Client: What is the target?

Consultant: A HigB family toxin from a type II toxin-antitoxin system of Imperialibacter, possibly just one domain.

Client: Where does my 79-residue minibinder sit?

Target: MRVIAKRTLKEFWSLYHDSELPLIEWHTIVSKSSWQNPNEVKEVFPSVDFVGNNRAFFNICRNKYRLVVVFRYQIQMVYIRFIGTHKDYDSISNIKEI

Starting binder: GPSAAAAGAAAFDIDDEYFDDMSEQQLEKLIRLIKKELKQLKKEAKGGNKEILEDIEFMKQLIRFLKRRLKRKKAARAQ

Backbone model:
């Protein structure tokens, strides 16, 4: 699947260096994949959380970082909606719920 | 309350490198598939779902990007 954008991940791990290897691994696995549905993703990433509208949450470095993506299976694309600390994500979620 | 939070941090960072491996025919096929996806998303958006509206905007930008790339490849071939 094509990941849009690896640059977003590179910019993140330039600030959060412990995320570099986990995010490179994630990007490599997803880039080589041809998943057609959420169950195929779960076979590779058992801890992935699907939250509707083809959105998926990944925990990076255990629970330090949250990666939120959208899977578009028909066009074989994955695009990154958010990468940050759990604290950063919680702040955004609270704003959206208000 | 204010503001559609611009989900702006990185959502539309599309670069030519992501499609360097694609021929004109592959780009044309991909544009047709994205247009079909966009039609389906527009039907689902009738309820005003903000996340689907963001996906629609991404699909529109992606189509514009791919059409520009296709045009450049056609121009280069016609030399």
């Amino acid at each position: 699947m094509r990941v849009i954008a690896k640059r977003t991940l590179k910019e993140f791990w330039s600030l959060y260096h412990d995320s570099e290897l986990p995010l490179i691994e994630w990007h490599t696995i997803v880039s080589k994949s041809s998943w057609q549905n959420p169950n195929e993703v779960k076979e590779v990433f058992p801890s992935v959380d699907f939250v509707g509208n083809n959105r998926a949450f990944f925990n990076i470095c255990r629970n330090k970082y949250r990666l939120v993506v959208v899977f578009r299976y028909q066009i074989q694309m994955v695009y990154i909606r958010f990468i940050g600390t759990h604290k950063d994500y919680d702040s955004i979620s609270n704003i959206k719920e208000i | 309350g204010p503001s559609a939070a611009a989900a702006g941090a990185a959502a539309f960072d599309i670069d030519d490198e992501y499609f360097d491996d694609m021929s004109e025919q592959q780009l044309e096929k991909l544009i047709r598939l994205i247009k079909k996806e966009l039609k389906q998303l527009k039907k689902e958006a009738k309820g005003g779902n903000k996340e689907i509206l963001e996906d629609i905007e991404f699909m529109k930008q992606l189509i514009r990007f791919l059409k520009r790339r296709l045009k450049r490849k056609k121009a280069a071939r016609a030399q």

Consultant: A binder loop follows the target's R2 to R7, while its second and third helices cover an area around the target's R55, R72 and Y79. All structures and binding effects here are computed, not measured.

Client: What happens with F to M at position 19 and E to T at position 51?

Consultant: Affinity is expected to stay about the same, so the parent sequence stands. In a shifted pose, M19 still touches target R2 but leaves M77. T51 gives up a salt bridge to target R55, which may therefore be dispensable.

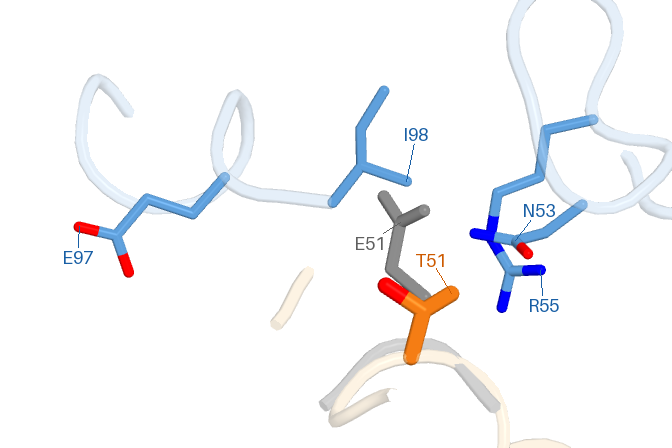
E to T at position 51 near target N53 and R55, with the old side chain gray, the new orange and target residues blue. Only one of the repeated predictions is pictured each time, with dashes for its possible hydrogen bonds; the text goes by what most predictions agree on, which may be fewer bonds.

Client: And I to V at position 14, with E to F at position 51?

Consultant: Again, no real change in affinity is expected, and neither swap stays. Loop position 14 only grazes the target either way. F51 rests against target N53 and R55 and keeps its backbone hydrogen bond to R55, suggesting this third-helix position tolerates varied shapes.

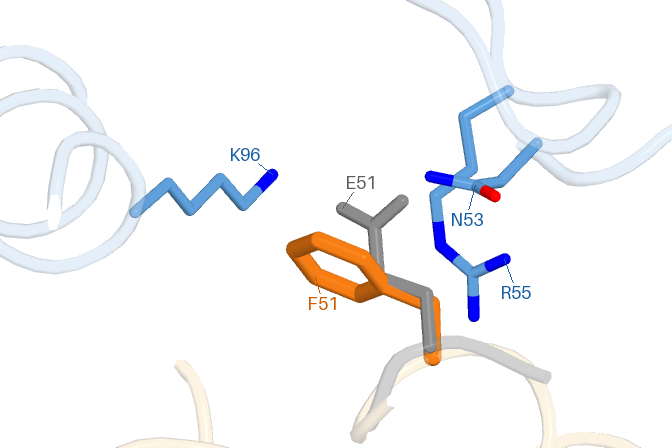
E to F at position 51, beside target N53, R55 and K96.

Client: What about L to V at position 33 and E to L at position 54?

Consultant: This variant is expected to reduce affinity. V33 packs against target I75, but uncharged L54 cannot keep the salt bridge to target R81, the likelier cost.

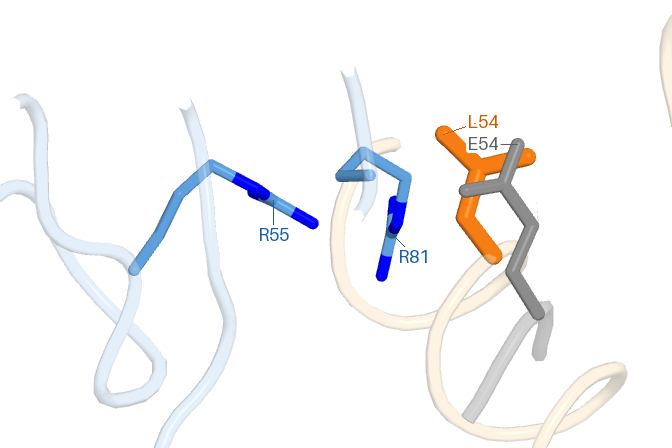
E to L at position 54, near target R55 and R81.

Client: Suppose we take F to N at position 12 and E to R at position 51?

Consultant: That is expected to enhance affinity, and both swaps enter the parent sequence. The pose shifts, and N12 makes a backbone hydrogen bond to target R7 where F12 had no lasting contact. Despite the like charge of target R55, the long R51 hydrogen-bonds to the backbone of target V51 and I98. Either swap could be responsible.

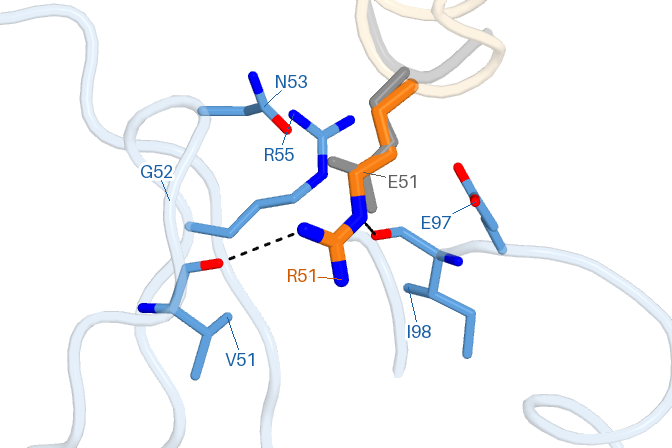
E to R at position 51, among target V51, N53, R55 and I98.

Client: How about F to S at position 58 and M to I at position 59?

Consultant: Expect a large reduction in affinity. The original third-helix pair covers target I4, I75 and Y79. S58 reaches only Y79, I59 hardly touches anything, and the pose moves, probably for want of hydrophobic packing.

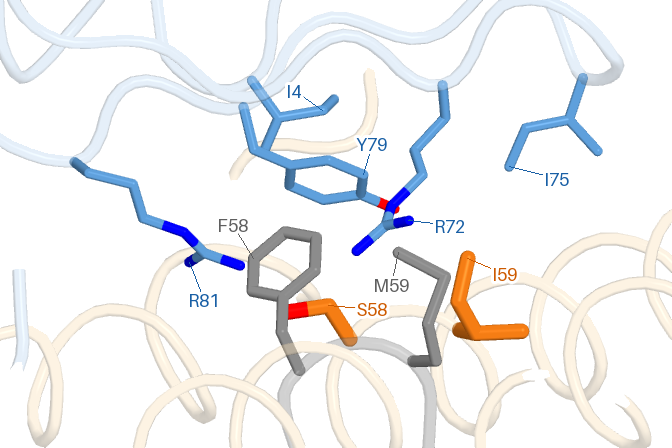
F to S at position 58 and M to I at position 59, facing target I4, I75 and Y79.

Client: And Y to S at position 18 with F to S at position 19?

Consultant: The pair is expected to reduce affinity sharply. These loop residues contact target R2, I4 and A5 in the parent sequence, but the variant has no reliable pose, so its contacts cannot be read.

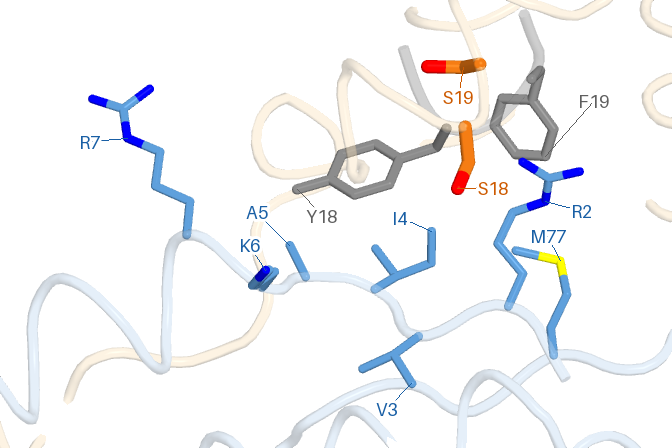
Y to S at position 18 and F to S at position 19, by target R2, I4 and A5.

Client: What do F to L at position 58 and L to W at position 62 do?

Consultant: They are expected to reduce affinity. W62 adds target Y79 to its contact with M77, but L58 loses target I4, and binder R51 loses hydrogen bonds. Bulk at 62 apparently cannot replace the ring at 58.

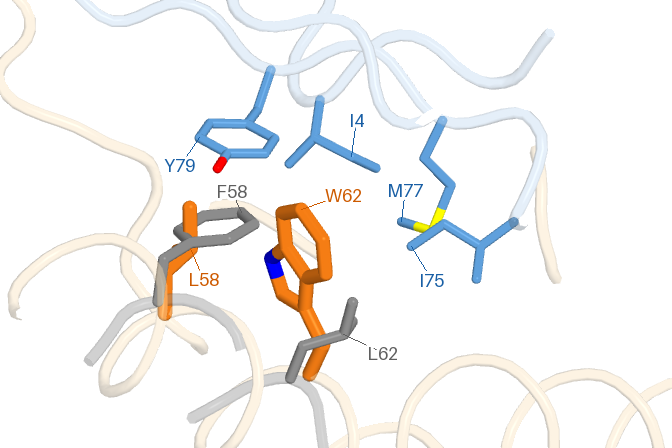
F to L at position 58 and L to W at position 62, near target I4, M77 and Y79.

Client: What about Y to F at position 18 and N to S at position 49?

Consultant: Reduced affinity is expected. F18 keeps the backbone hydrogen bond to target R2 but trades packing on A5 for V3, while position 49 stays peripheral. The missing hydroxyl may matter, though these contacts leave that open.

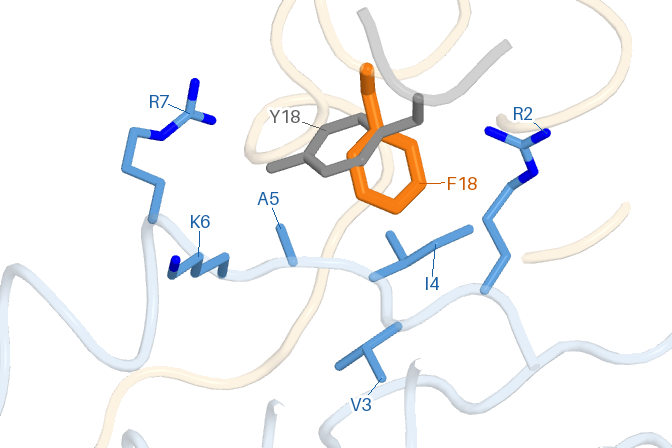
Y to F at position 18, along target R2 to R7.

Client: And S to A at position 3, with E to D at position 37?

Consultant: These swaps are expected to enhance affinity and join the parent sequence. A3 has no stable contact, and the shorter D37, in the second helix, keeps the salt bridge to target R72. Binder A9 gains packing against target Y79, while binder D55 loses its bridge to R72. The contacts don't clearly explain the gain.

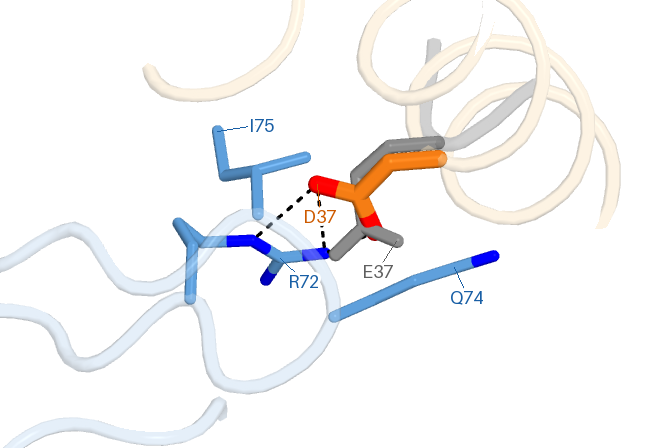
E to D at position 37, near target R72, Q74 and I75.

Client: How do F to S at position 19 and L to D at position 41 fare?

Consultant: They are expected to reduce affinity. D41 replaces packing against target R72 with a salt bridge, but S19 lets go of target R2, and binder Y18 loses its hydrogen bond there as the pose shifts. Position 19 seems to need bulk.

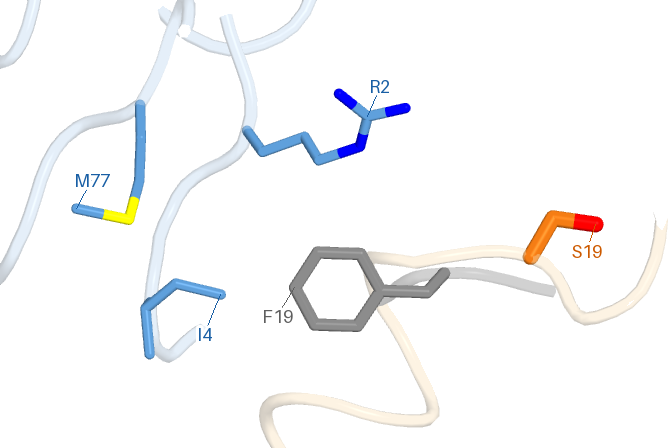
F to S at position 19, by target R2, I4 and M77.

Client: What about A to Q at position 6 and D to E at position 13?

Consultant: Affinity is expected to be greatly reduced. E13 touches target A5 just as D13 does, but Q6 loses the alanine's packing against target F82. Perhaps that first-helix spot suits only a small side chain.

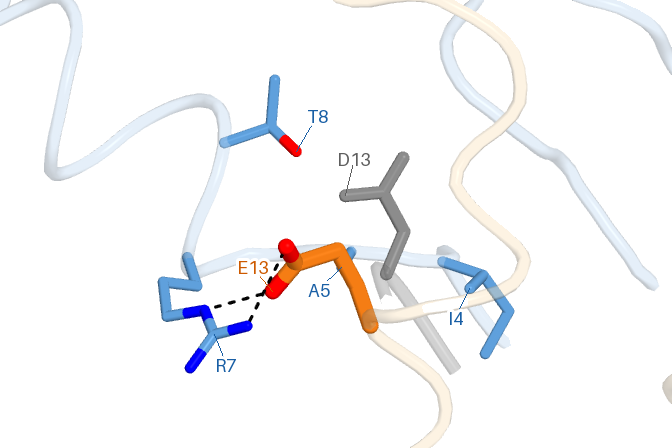
D to E at position 13, near target A5 and R7.

Client: And A to V at position 9, with L to E at position 41?

Consultant: This variant is expected to reduce affinity substantially. E41 gains a salt bridge to target R72, but V9 leaves target Y79, the pose shifts, and binder Y18 loses its hydrogen bond to target R2. Branched valine may fit the loop poorly.

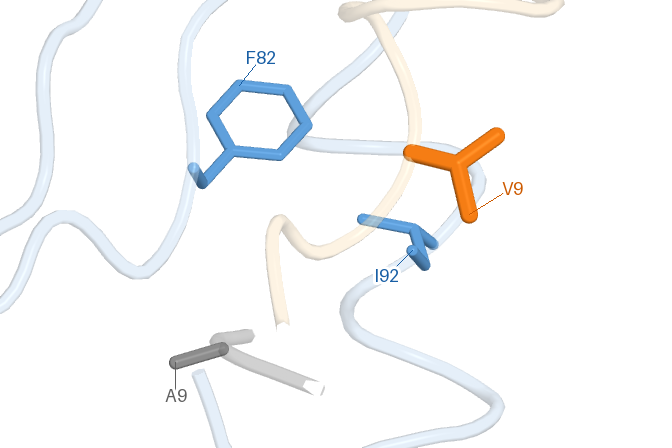
A to V at position 9, near target F82 and I92, with the old binder laid onto the new pose.

Client: What comes of A to D at position 3 and L to I at position 33?

Consultant: A steep reduction in expected affinity. D3 makes no lasting contact, and I33 packs against target Q74 and I75, which L33 only brushes. The contacts leave the loss unexplained.

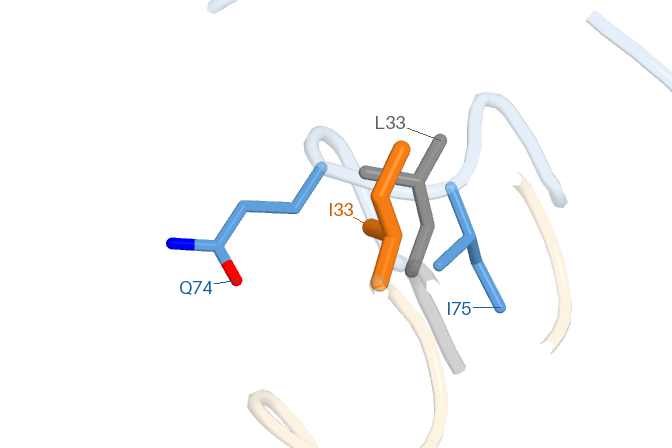
L to I at position 33, against target Q74 and I75.

Client: And D to Q at position 21, with D to E at position 37?

Consultant: That is expected to reduce affinity markedly, with no trustworthy pose. The original aspartates form salt bridges with target R2 and R72. Since the starting binder carries E37, the lost charge at 21 is suspect, though that is uncertain.

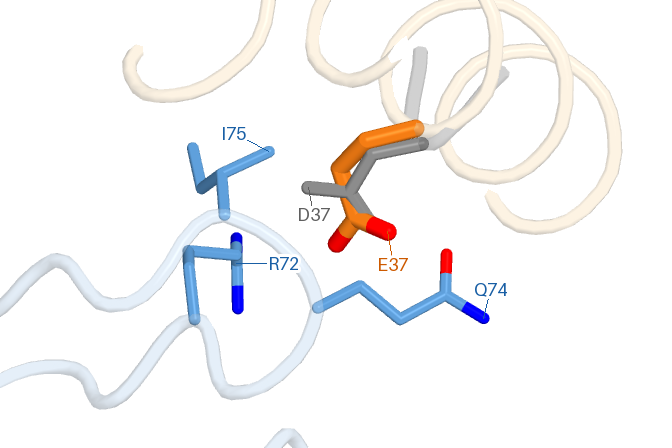
D to E at position 37, beside target R72, Q74 and I75.

Client: What about M to I at position 22 and L to M at position 33?

Consultant: Expected affinity is heavily reduced. M33 reaches target I75, but I22 loses methionine's contact with target R2, possibly because it is shorter and branched.

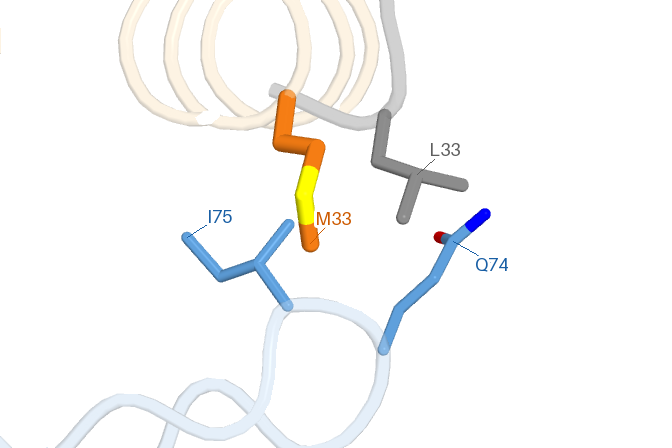
L to M at position 33, near target Q74 and I75.

Client: And A to S at position 9, with Y to D at position 18?

Consultant: Together they are expected to enhance affinity, and both are kept. S9 leaves target Y79 as the pose shifts. D18 retains tyrosine's contacts and adds a hydrogen bond to the backbone of target K6, a natural partner for a carboxylate. Binder N12 and I14 gain hydrogen bonds to target R81 and R7, so the whole loop may sit better.

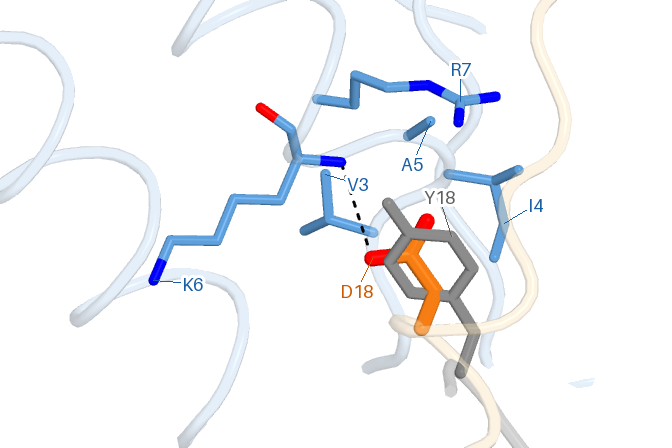
Y to D at position 18, along target V3 to R7.

Client: Which design is best overall?

Consultant: That variant, predicted to bind far better than the start, with a confidently modelled interface. It carries A3, S9, N12, D18, D37 and R51: GPAAAAAGSAANDIDDEDFDDMSEQQLEKLIRLIKKDLKQLKKEAKGGNKRILEDIEFMKQLIRFLKRRLKRKKAARAQ

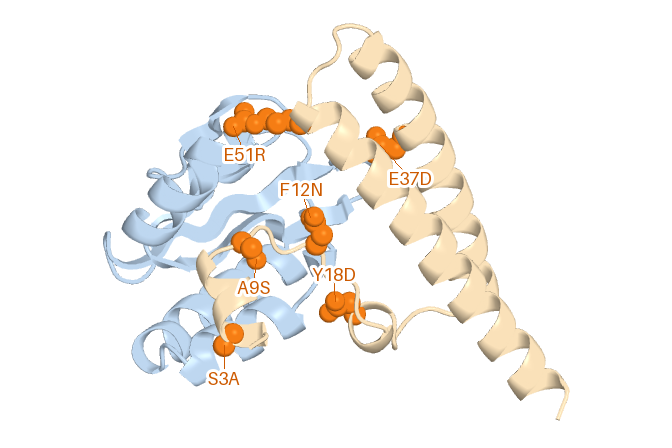
The final complex, with the target pale blue, the binder pale orange and changed side chains as orange spheres.

Client: So what does this target want?

Consultant: The predictions favor acidic residues facing its arginines: binder D13 and D15 at R7, D21 at R2, D37 at R72, E54 at R81 and D55 at R55. They also favor hydrogen bonding from binder N12, D18 and R51. Hydrophobic side chains carry the rest, with binder F19 and M22 against target R2, F58 and M59 against Y79, and L62 against M77.

They favor keeping binder positions 6 and 9 small, and avoiding serine at 19, smaller residues at 58, acids at 41 and replacements for L33. Because the swaps come in pairs, each single-position preference remains an inference.